# Designing an antibody Fv against a (2Fe-2S)-binding protein

The target is a (2Fe-2S)-binding protein from Pseudomonadota: MSDGGVMNTETFLCRAADVPDGGALKIERAGRPPLAVFNVGGRFFVTDDTCTHGEASLSEGEIDADECVVECPWHSGAFDLATGKPCGAPCTIALKIHAFECRDGALYLLG

The starting Fv, numbered sequentially along each chain: VH: EVQLQESGPSLVKPSQTLSLTCSVTGDTNRSSYWSWIRKFPGNKLEYMGYINGGGSTHYHPSLKSRISITRDTSKNQYYLQLNSVTTEDTATYYCARRLLAYWGQGTSVTVSS VL: DIVLTQSPATLSVTPGDSVSLSCRASQSDDGPSHWYQQKSHESPRLLIKYTSQAGSGIPSRFSGSGSGTDFTLSINSVETEDFGMYFCQQPEKGLRTFGGGTKLEIK

All structures and binding outcomes here are computational estimates, and none has been measured.

## Design 1: heavy-chain S32->A + light-chain Y50->M

Heavy-chain S32 grazed target E62 and I63, while light-chain Y50 hydrogen-bonded to target E71 and rested against A78 and G88. With these changes, the binder's predicted hold loosened sharply, and no reliable binding arrangement emerged. Methionine lacks tyrosine's ring and hydroxyl, making it the likelier culprit, though neither change was tested alone.

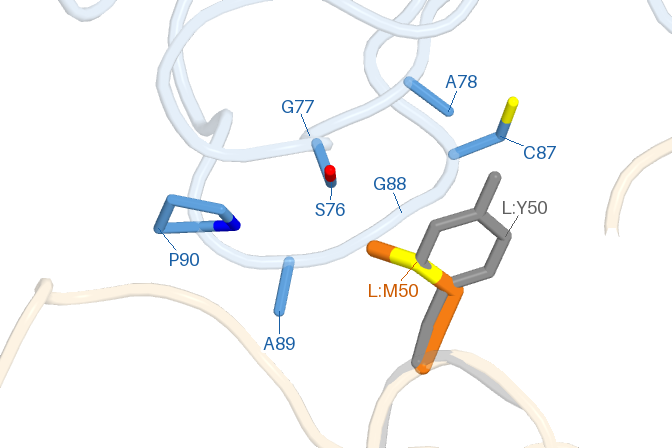
Light-chain Y50->M overlaid on the earlier pose near target A78 and G88, with the old side chain gray, the new one orange and target residues blue. These views use one predicted model apiece and draw its polar contacts as dashes; only those that persist from model to model count as bonds in the text.

## Design 2: heavy-chain Y33->W + R98->N

Both old residues lay against target E62, and Y33 also touched G61 and hydrogen-bonded to the E60 backbone. Predicted affinity went up, making this the best design so far. W33 kept the E62 contact, while N98 hydrogen-bonded to target D64. A short amide may have fitted here better than a long arginine, although the tryptophan could share the credit.

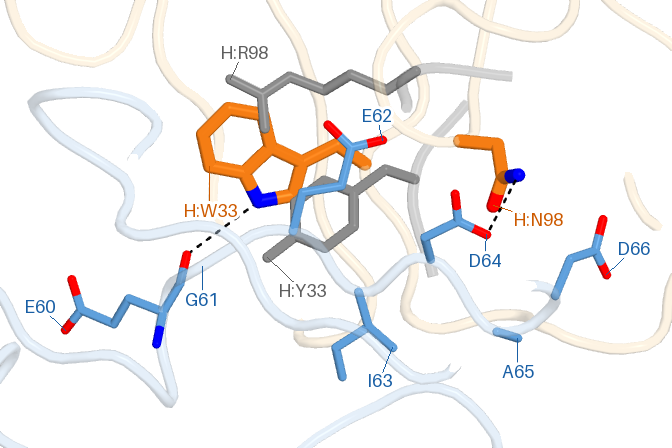
Heavy-chain R98->N + Y33->W beside target E60, E62 and D64.

## Design 3: heavy-chain N98->H + light-chain G31->Y + K93->I

Heavy-chain N98 hydrogen-bonded to target D64, and light-chain G31 and K93 brushed target H75 and W74, respectively. This version was predicted to bind far more loosely than the best design so far. Yet H98 kept the D64 bond, Y31 bonded to the W74 backbone, and I93 met target P73. The contacts did not explain the drop.

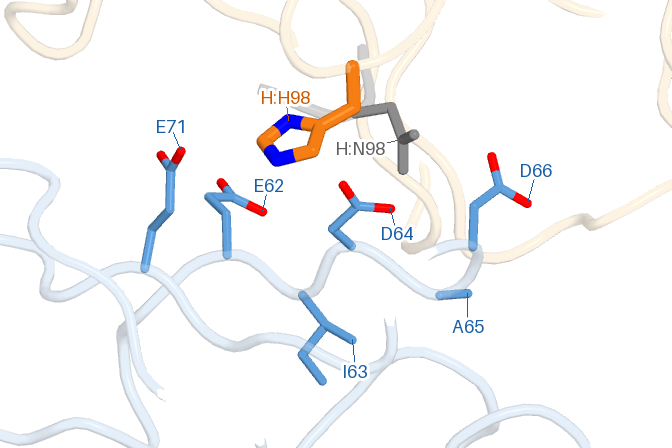
Heavy-chain N98->H near target D64 and D66.

## Design 4: light-chain G31->S + K93->R

G31 and K93 had only marginal contact with target H75 and W74. In the prediction, this binder outperformed the best design so far and replaced it. Both new side chains remained peripheral, but heavy-chain W33 gained a hydrogen bond to the target G22 backbone, and heavy-chain G54 formed a backbone-to-backbone bond with target D21. The benefit may have come from a subtle reseating of the Fv.

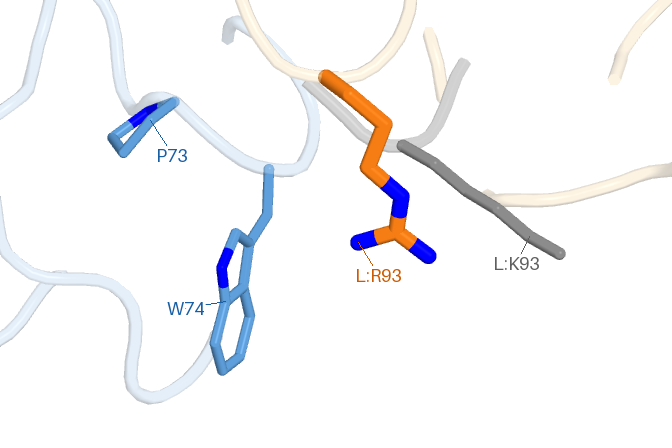
Light-chain K93->R next to target P73 and W74.

## Design 5: heavy-chain L99->W + light-chain S31->N + P91->N

Heavy-chain L99 sat against target E62, D64 and E71, light-chain S31 skimmed H75, and light-chain P91 rested on S76. The modelled hold was essentially unchanged, so the changes were not kept. W99 reached target V69 and V70 but left E62, N31 leaned on H75, and N91 hydrogen-bonded to E71 and S76. Position 99 apparently had room for a large ring, but the added contacts brought no net gain.

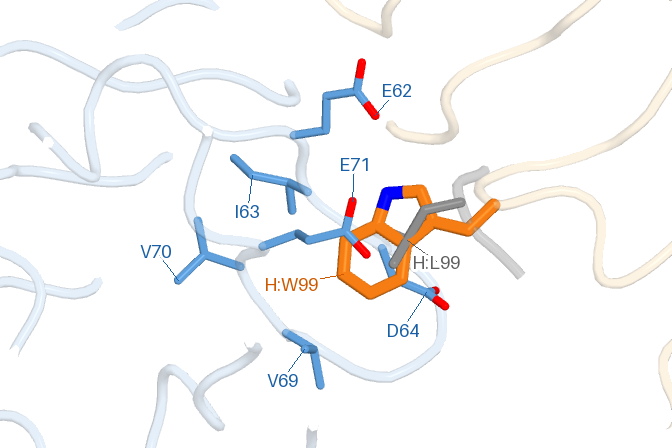
Heavy-chain L99->W among target D64, V69, V70 and E71.

## Design 6: heavy-chain L99->Y + light-chain P32->T

Heavy-chain L99 touched target E62, D64 and E71, and light-chain P32 touched target A89. Computed affinity held steady, leaving design 4 in place. Y99 retained the D64 and E71 contacts, and T32 bonded to the A89 backbone. Heavy-chain Y50 and N52 gained hydrogen bonds to target E62, while light-chain R96 lost its salt bridge there and heavy-chain W33 its G22 bond. Gains and losses plausibly cancelled.

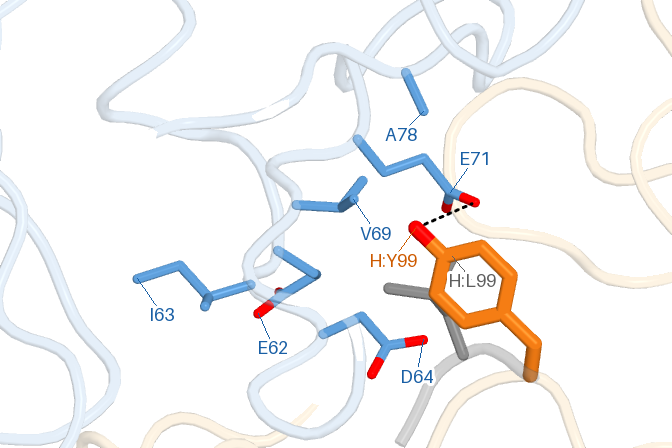
Heavy-chain L99->Y between target D64 and E71.

## Design 7: heavy-chain S31->K + G53->L + N98->P

S31 hydrogen-bonded to target D21 and the G41 backbone, G53 grazed D21 and G22, and N98 now touched D64 and bonded to D66. The variant was predicted to bind much more loosely. K31 and P98 made only faint contacts, L53 met target P20, and the bonds from heavy-chain W33 and G54 disappeared. Lysine was probably too long to replace serine, and proline has no hydrogen-bond donor to offer D66.

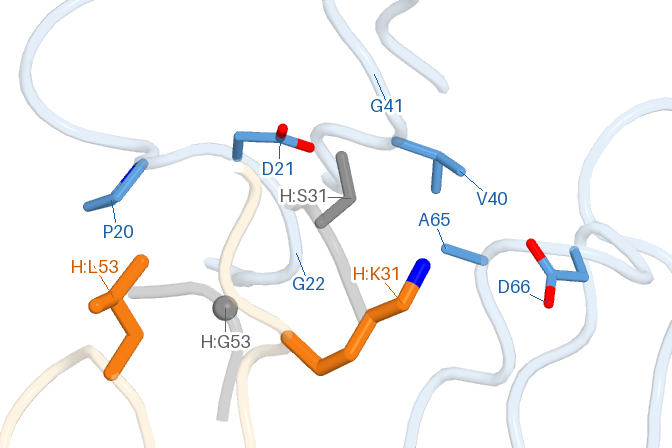
Heavy-chain S31->K + G53->L around target P20, D21 and G41.

## Design 8: heavy-chain S32->Y + light-chain D29->T

Heavy-chain S32 scarcely reached target A65 and D66, whereas light-chain D29 touched target H75 and bonded to it through its own backbone. This binder was predicted to outperform the best design so far and was carried forward. Y32 lay across A65 and D66 and hydrogen-bonded to D66. T29 had no lasting contact, but light-chain R93 gained a backbone bond with target W74. Tyrosine likely filled a gap that serine could not span, though its contribution was not isolated.

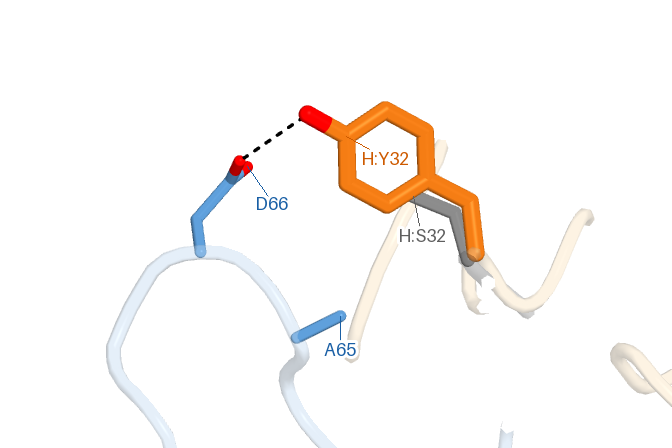
Heavy-chain S32->Y beside target A65 and D66.

## Design 9: light-chain D30->N + S31->G

D30 hydrogen-bonded to target H53 and sat against H75 and P90, while S31 just reached H75. With these changes, the predicted hold loosened. N30 and G31 only skimmed that patch, and heavy-chain Y32 lost target D66, despite new contacts from heavy-chain Y50 and L99. A carboxylate may suit the target's histidines better than a neutral amide, but removing the serine could also have mattered.

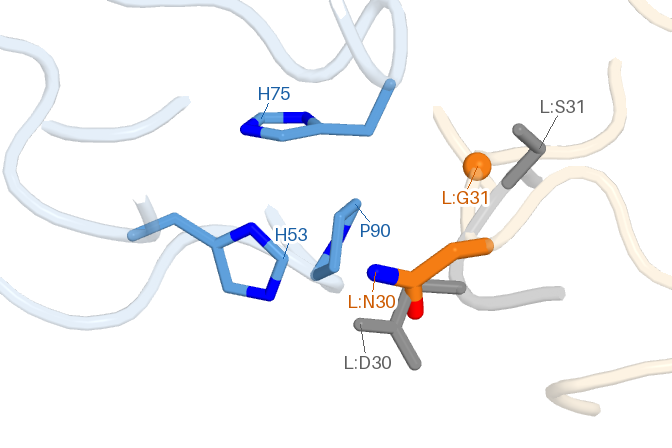
Light-chain D30->N + S31->G facing target H53, H75 and P90.

## Design 10: heavy-chain W33->N + light-chain S33->V + E92->H

Heavy-chain W33 bonded to the target G22 backbone and touched E62 and I63. Light-chain S33 had no consistent contact, and light-chain E92 rested on target H75. Predicted affinity went up, and this became the best design so far.

N33 made only slight contact and V33 stayed off the target, but H92 hydrogen-bonded to the W74 backbone. Light-chain S31 gained a bond to the H75 backbone and P91 one to S76, although D30 lost its H53 bond. Closer pairing with this target loop may have outweighed the lost tryptophan contacts.

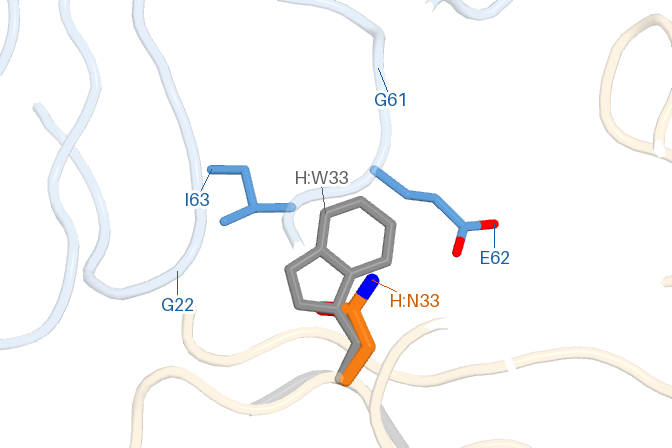
Heavy-chain W33->N near target G22, E62 and I63.

## Design 11: light-chain S31->R + Y50->H + R93->H

S31 and R93 bonded to the backbone of target H75 and W74, respectively, and Y50 bonded to E71 while covering A78 and G88. The variant was predicted to bind far more loosely, with no dependable pose. Three interface positions had changed together, but as in design 1, losing the tyrosine was a reasonable suspect.

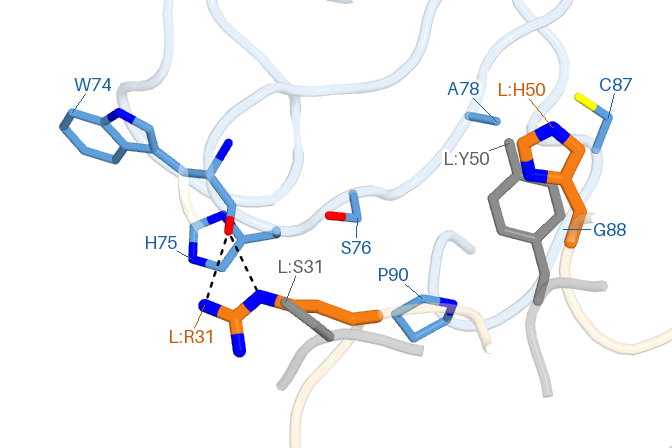
Light-chain Y50->H + S31->R near target H75, A78 and G88.

## Design 12: light-chain H34->K + K49->S

H34 brushed target E71, and the framework residue K49 brushed target E67. In the model, this binder underperformed the best design so far. Neither replacement kept a stable contact. Despite some new contacts elsewhere, light-chain Y50 lost its hydrogen bond to E71 and light-chain Q53 its bond to the target C87 backbone. The old residues may have helped position those neighbors.

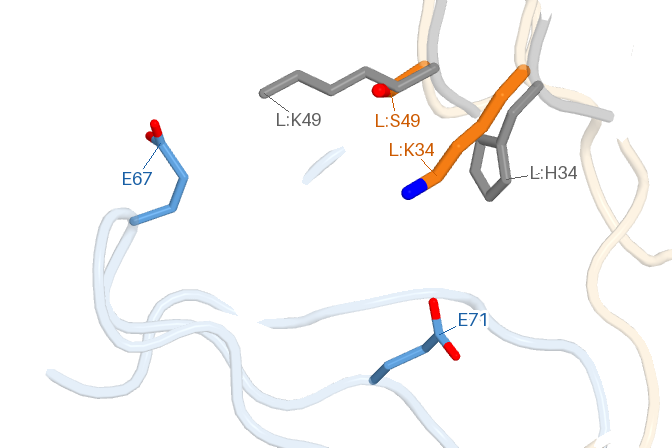
Light-chain K49->S + H34->K near target E67 and E71.

## Design 13: heavy-chain R97->N + L99->G

R97 formed a salt bridge with target D66, and L99 nestled against E62, D64 and E71. The predicted hold loosened greatly. The binder shifted, with N97 and the G99 backbone bonding to E62, while heavy-chain S31 gave up its bonds to target D21 and G41. Removing both a charge pair and a space-filling side chain probably unseated the loop.

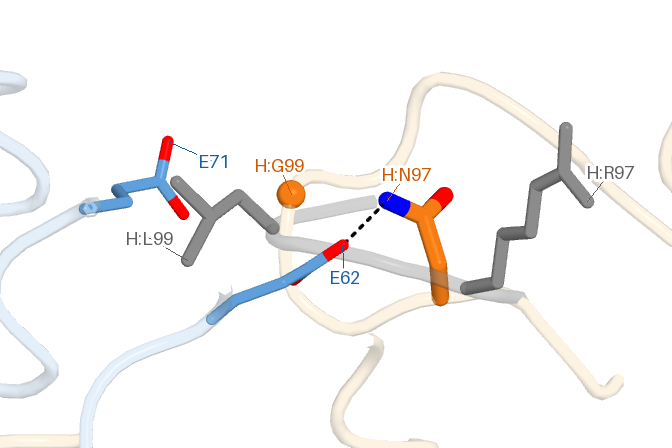
Heavy-chain L99->G + R97->N by target E62 and E71, with the old binder overlaid on the new pose.

## Design 14: heavy-chain Y50->T + N52->I + light-chain R96->H

Heavy-chain Y50 leaned on target E62, heavy-chain N52 grazed G22, and light-chain R96 formed salt bridges with target E62 and E71. Computed affinity went down steeply. I52 touched E62, but T50 hardly did, and H96 had no persistent contact. Heavy-chain Y32 also traded its D66 bond for one to target D21. Being shorter and mostly neutral, histidine was probably a poor substitute between the glutamates.

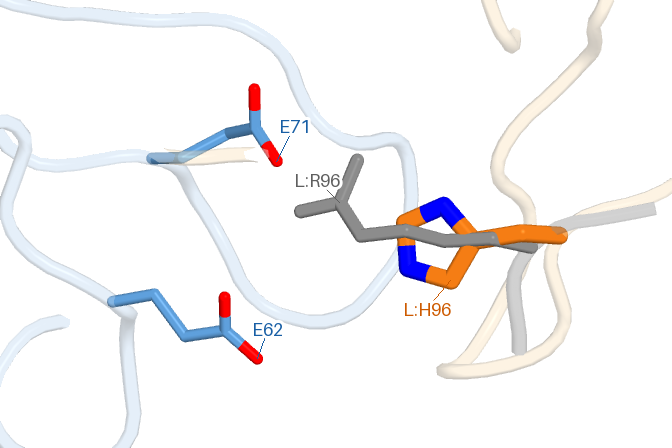
Light-chain R96->H opposite target E62 and E71.

## Design 15: heavy-chain Y50->I + G53->M

Y50 rested against target E62, and G53 lay at the edge of D21. The variant was predicted to bind more loosely. Both replacements made only glancing contact, heavy-chain S31 lost its bonds to D21 and G41, and heavy-chain Y32 again moved from D66 to D21. That rearrangement had also accompanied the loss of heavy-chain Y50 in design 14, though crowding at position 53 was another possible cause.

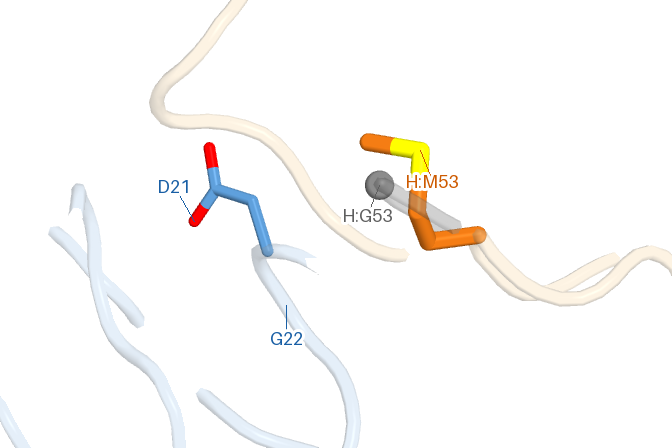
Heavy-chain G53->M beside target D21 and G22.

## Design 16: heavy-chain G53->T + light-chain R93->V

Heavy-chain G53 skimmed target D21, while light-chain R93 touched target W74 and paired with its backbone. This binder was predicted to underperform the best design so far. T53 bonded to the target G22 backbone, but V93 touched W74 without the backbone bond. Heavy-chain S31 rearranged around D21, losing its G41 bond, and heavy-chain Y32 lost its D66 bond. A side chain at position 53 may have displaced the neighboring loop.

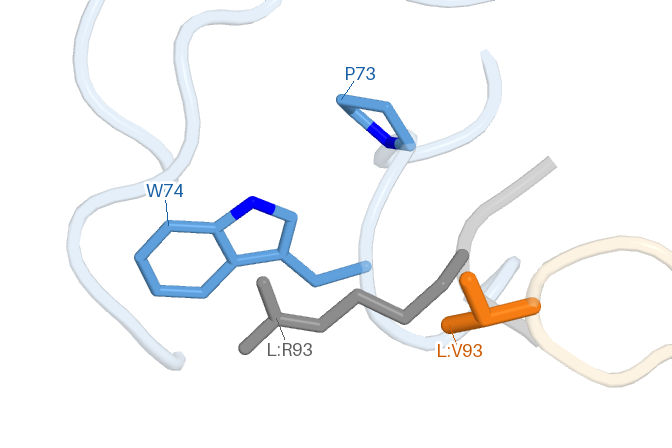
Light-chain R93->V against target P73 and W74.

## Design 17: heavy-chain N33->G + R97->Q + light-chain Y50->L

Heavy-chain N33 grazed target G22, E62 and I63, heavy-chain R97 paired with D66, and light-chain Y50 bonded to E71 over A78 and G88. The modelled hold loosened substantially. G33 only brushed E62, Q97 had no sustained contact, and L50 touched C87 and G88 without bonding to E71. Losing both the salt bridge and the hydroxyl likely outweighed the few bonds gained elsewhere.

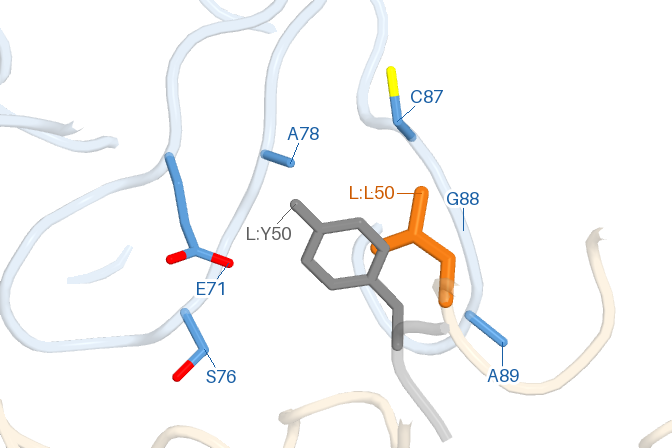
Light-chain Y50->L among target E71, A78, C87 and G88.

## The resulting binder

Design 10 was the best overall, with a confidently modelled interface and far better predicted binding than the start. It carried heavy-chain S32->Y + Y33->N + R98->N and light-chain D29->T + G31->S + S33->V + E92->H + K93->R.

Its sequence: VH: EVQLQESGPSLVKPSQTLSLTCSVTGDTNRSYNWSWIRKFPGNKLEYMGYINGGGSTHYHPSLKSRISITRDTSKNQYYLQLNSVTTEDTATYYCARNLLAYWGQGTSVTVSS VL: DIVLTQSPATLSVTPGDSVSLSCRASQSTDSPVHWYQQKSHESPRLLIKYTSQAGSGIPSRFSGSGSGTDFTLSINSVETEDFGMYFCQQPHRGLRTFGGGTKLEIK

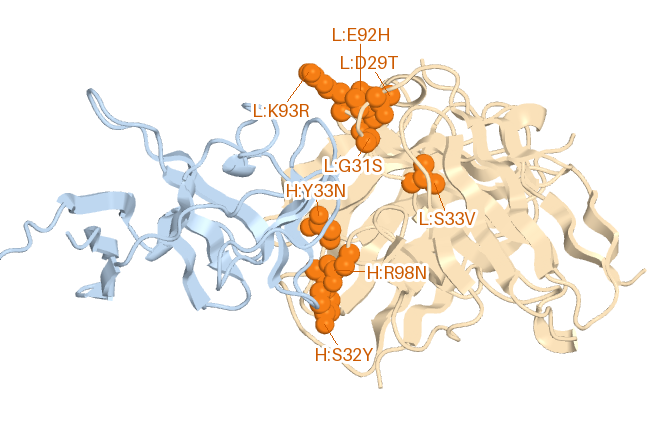
The final complex, with the target pale blue, the binder pale orange and side chains that differ from the start as orange spheres.

## What this target wants

Every design combined changes, so the preferences at single positions were inferred.

The predictions favored meeting the target's acidic patch with arginines and hydrogen-bond donors: light-chain R96 for E62 and E71, and heavy-chain R97, Y32 and N98 for D66. Light-chain Y50 supplied a hydroxyl for target E71 and a ring for A78 and G88. Heavy-chain Y50 covered E62, while heavy-chain position 99 accepted leucine, tyrosine or tryptophan.

Around the edges, the models favored small residues near target D21, namely heavy-chain S31, G53 and G54. Along target W74 to S76, they favored hydrogen bonds involving the backbone, made by light-chain S31, P91, H92 and R93, with acidic light-chain D30 beside H53 and H75.

The predictions argued against removing the charge at heavy-chain R97 or light-chain R96, replacing either Y50, enlarging heavy-chain G53, or disturbing light-chain H34 and K49 together. New contacts often brought no predicted gain, especially when established ones were lost elsewhere.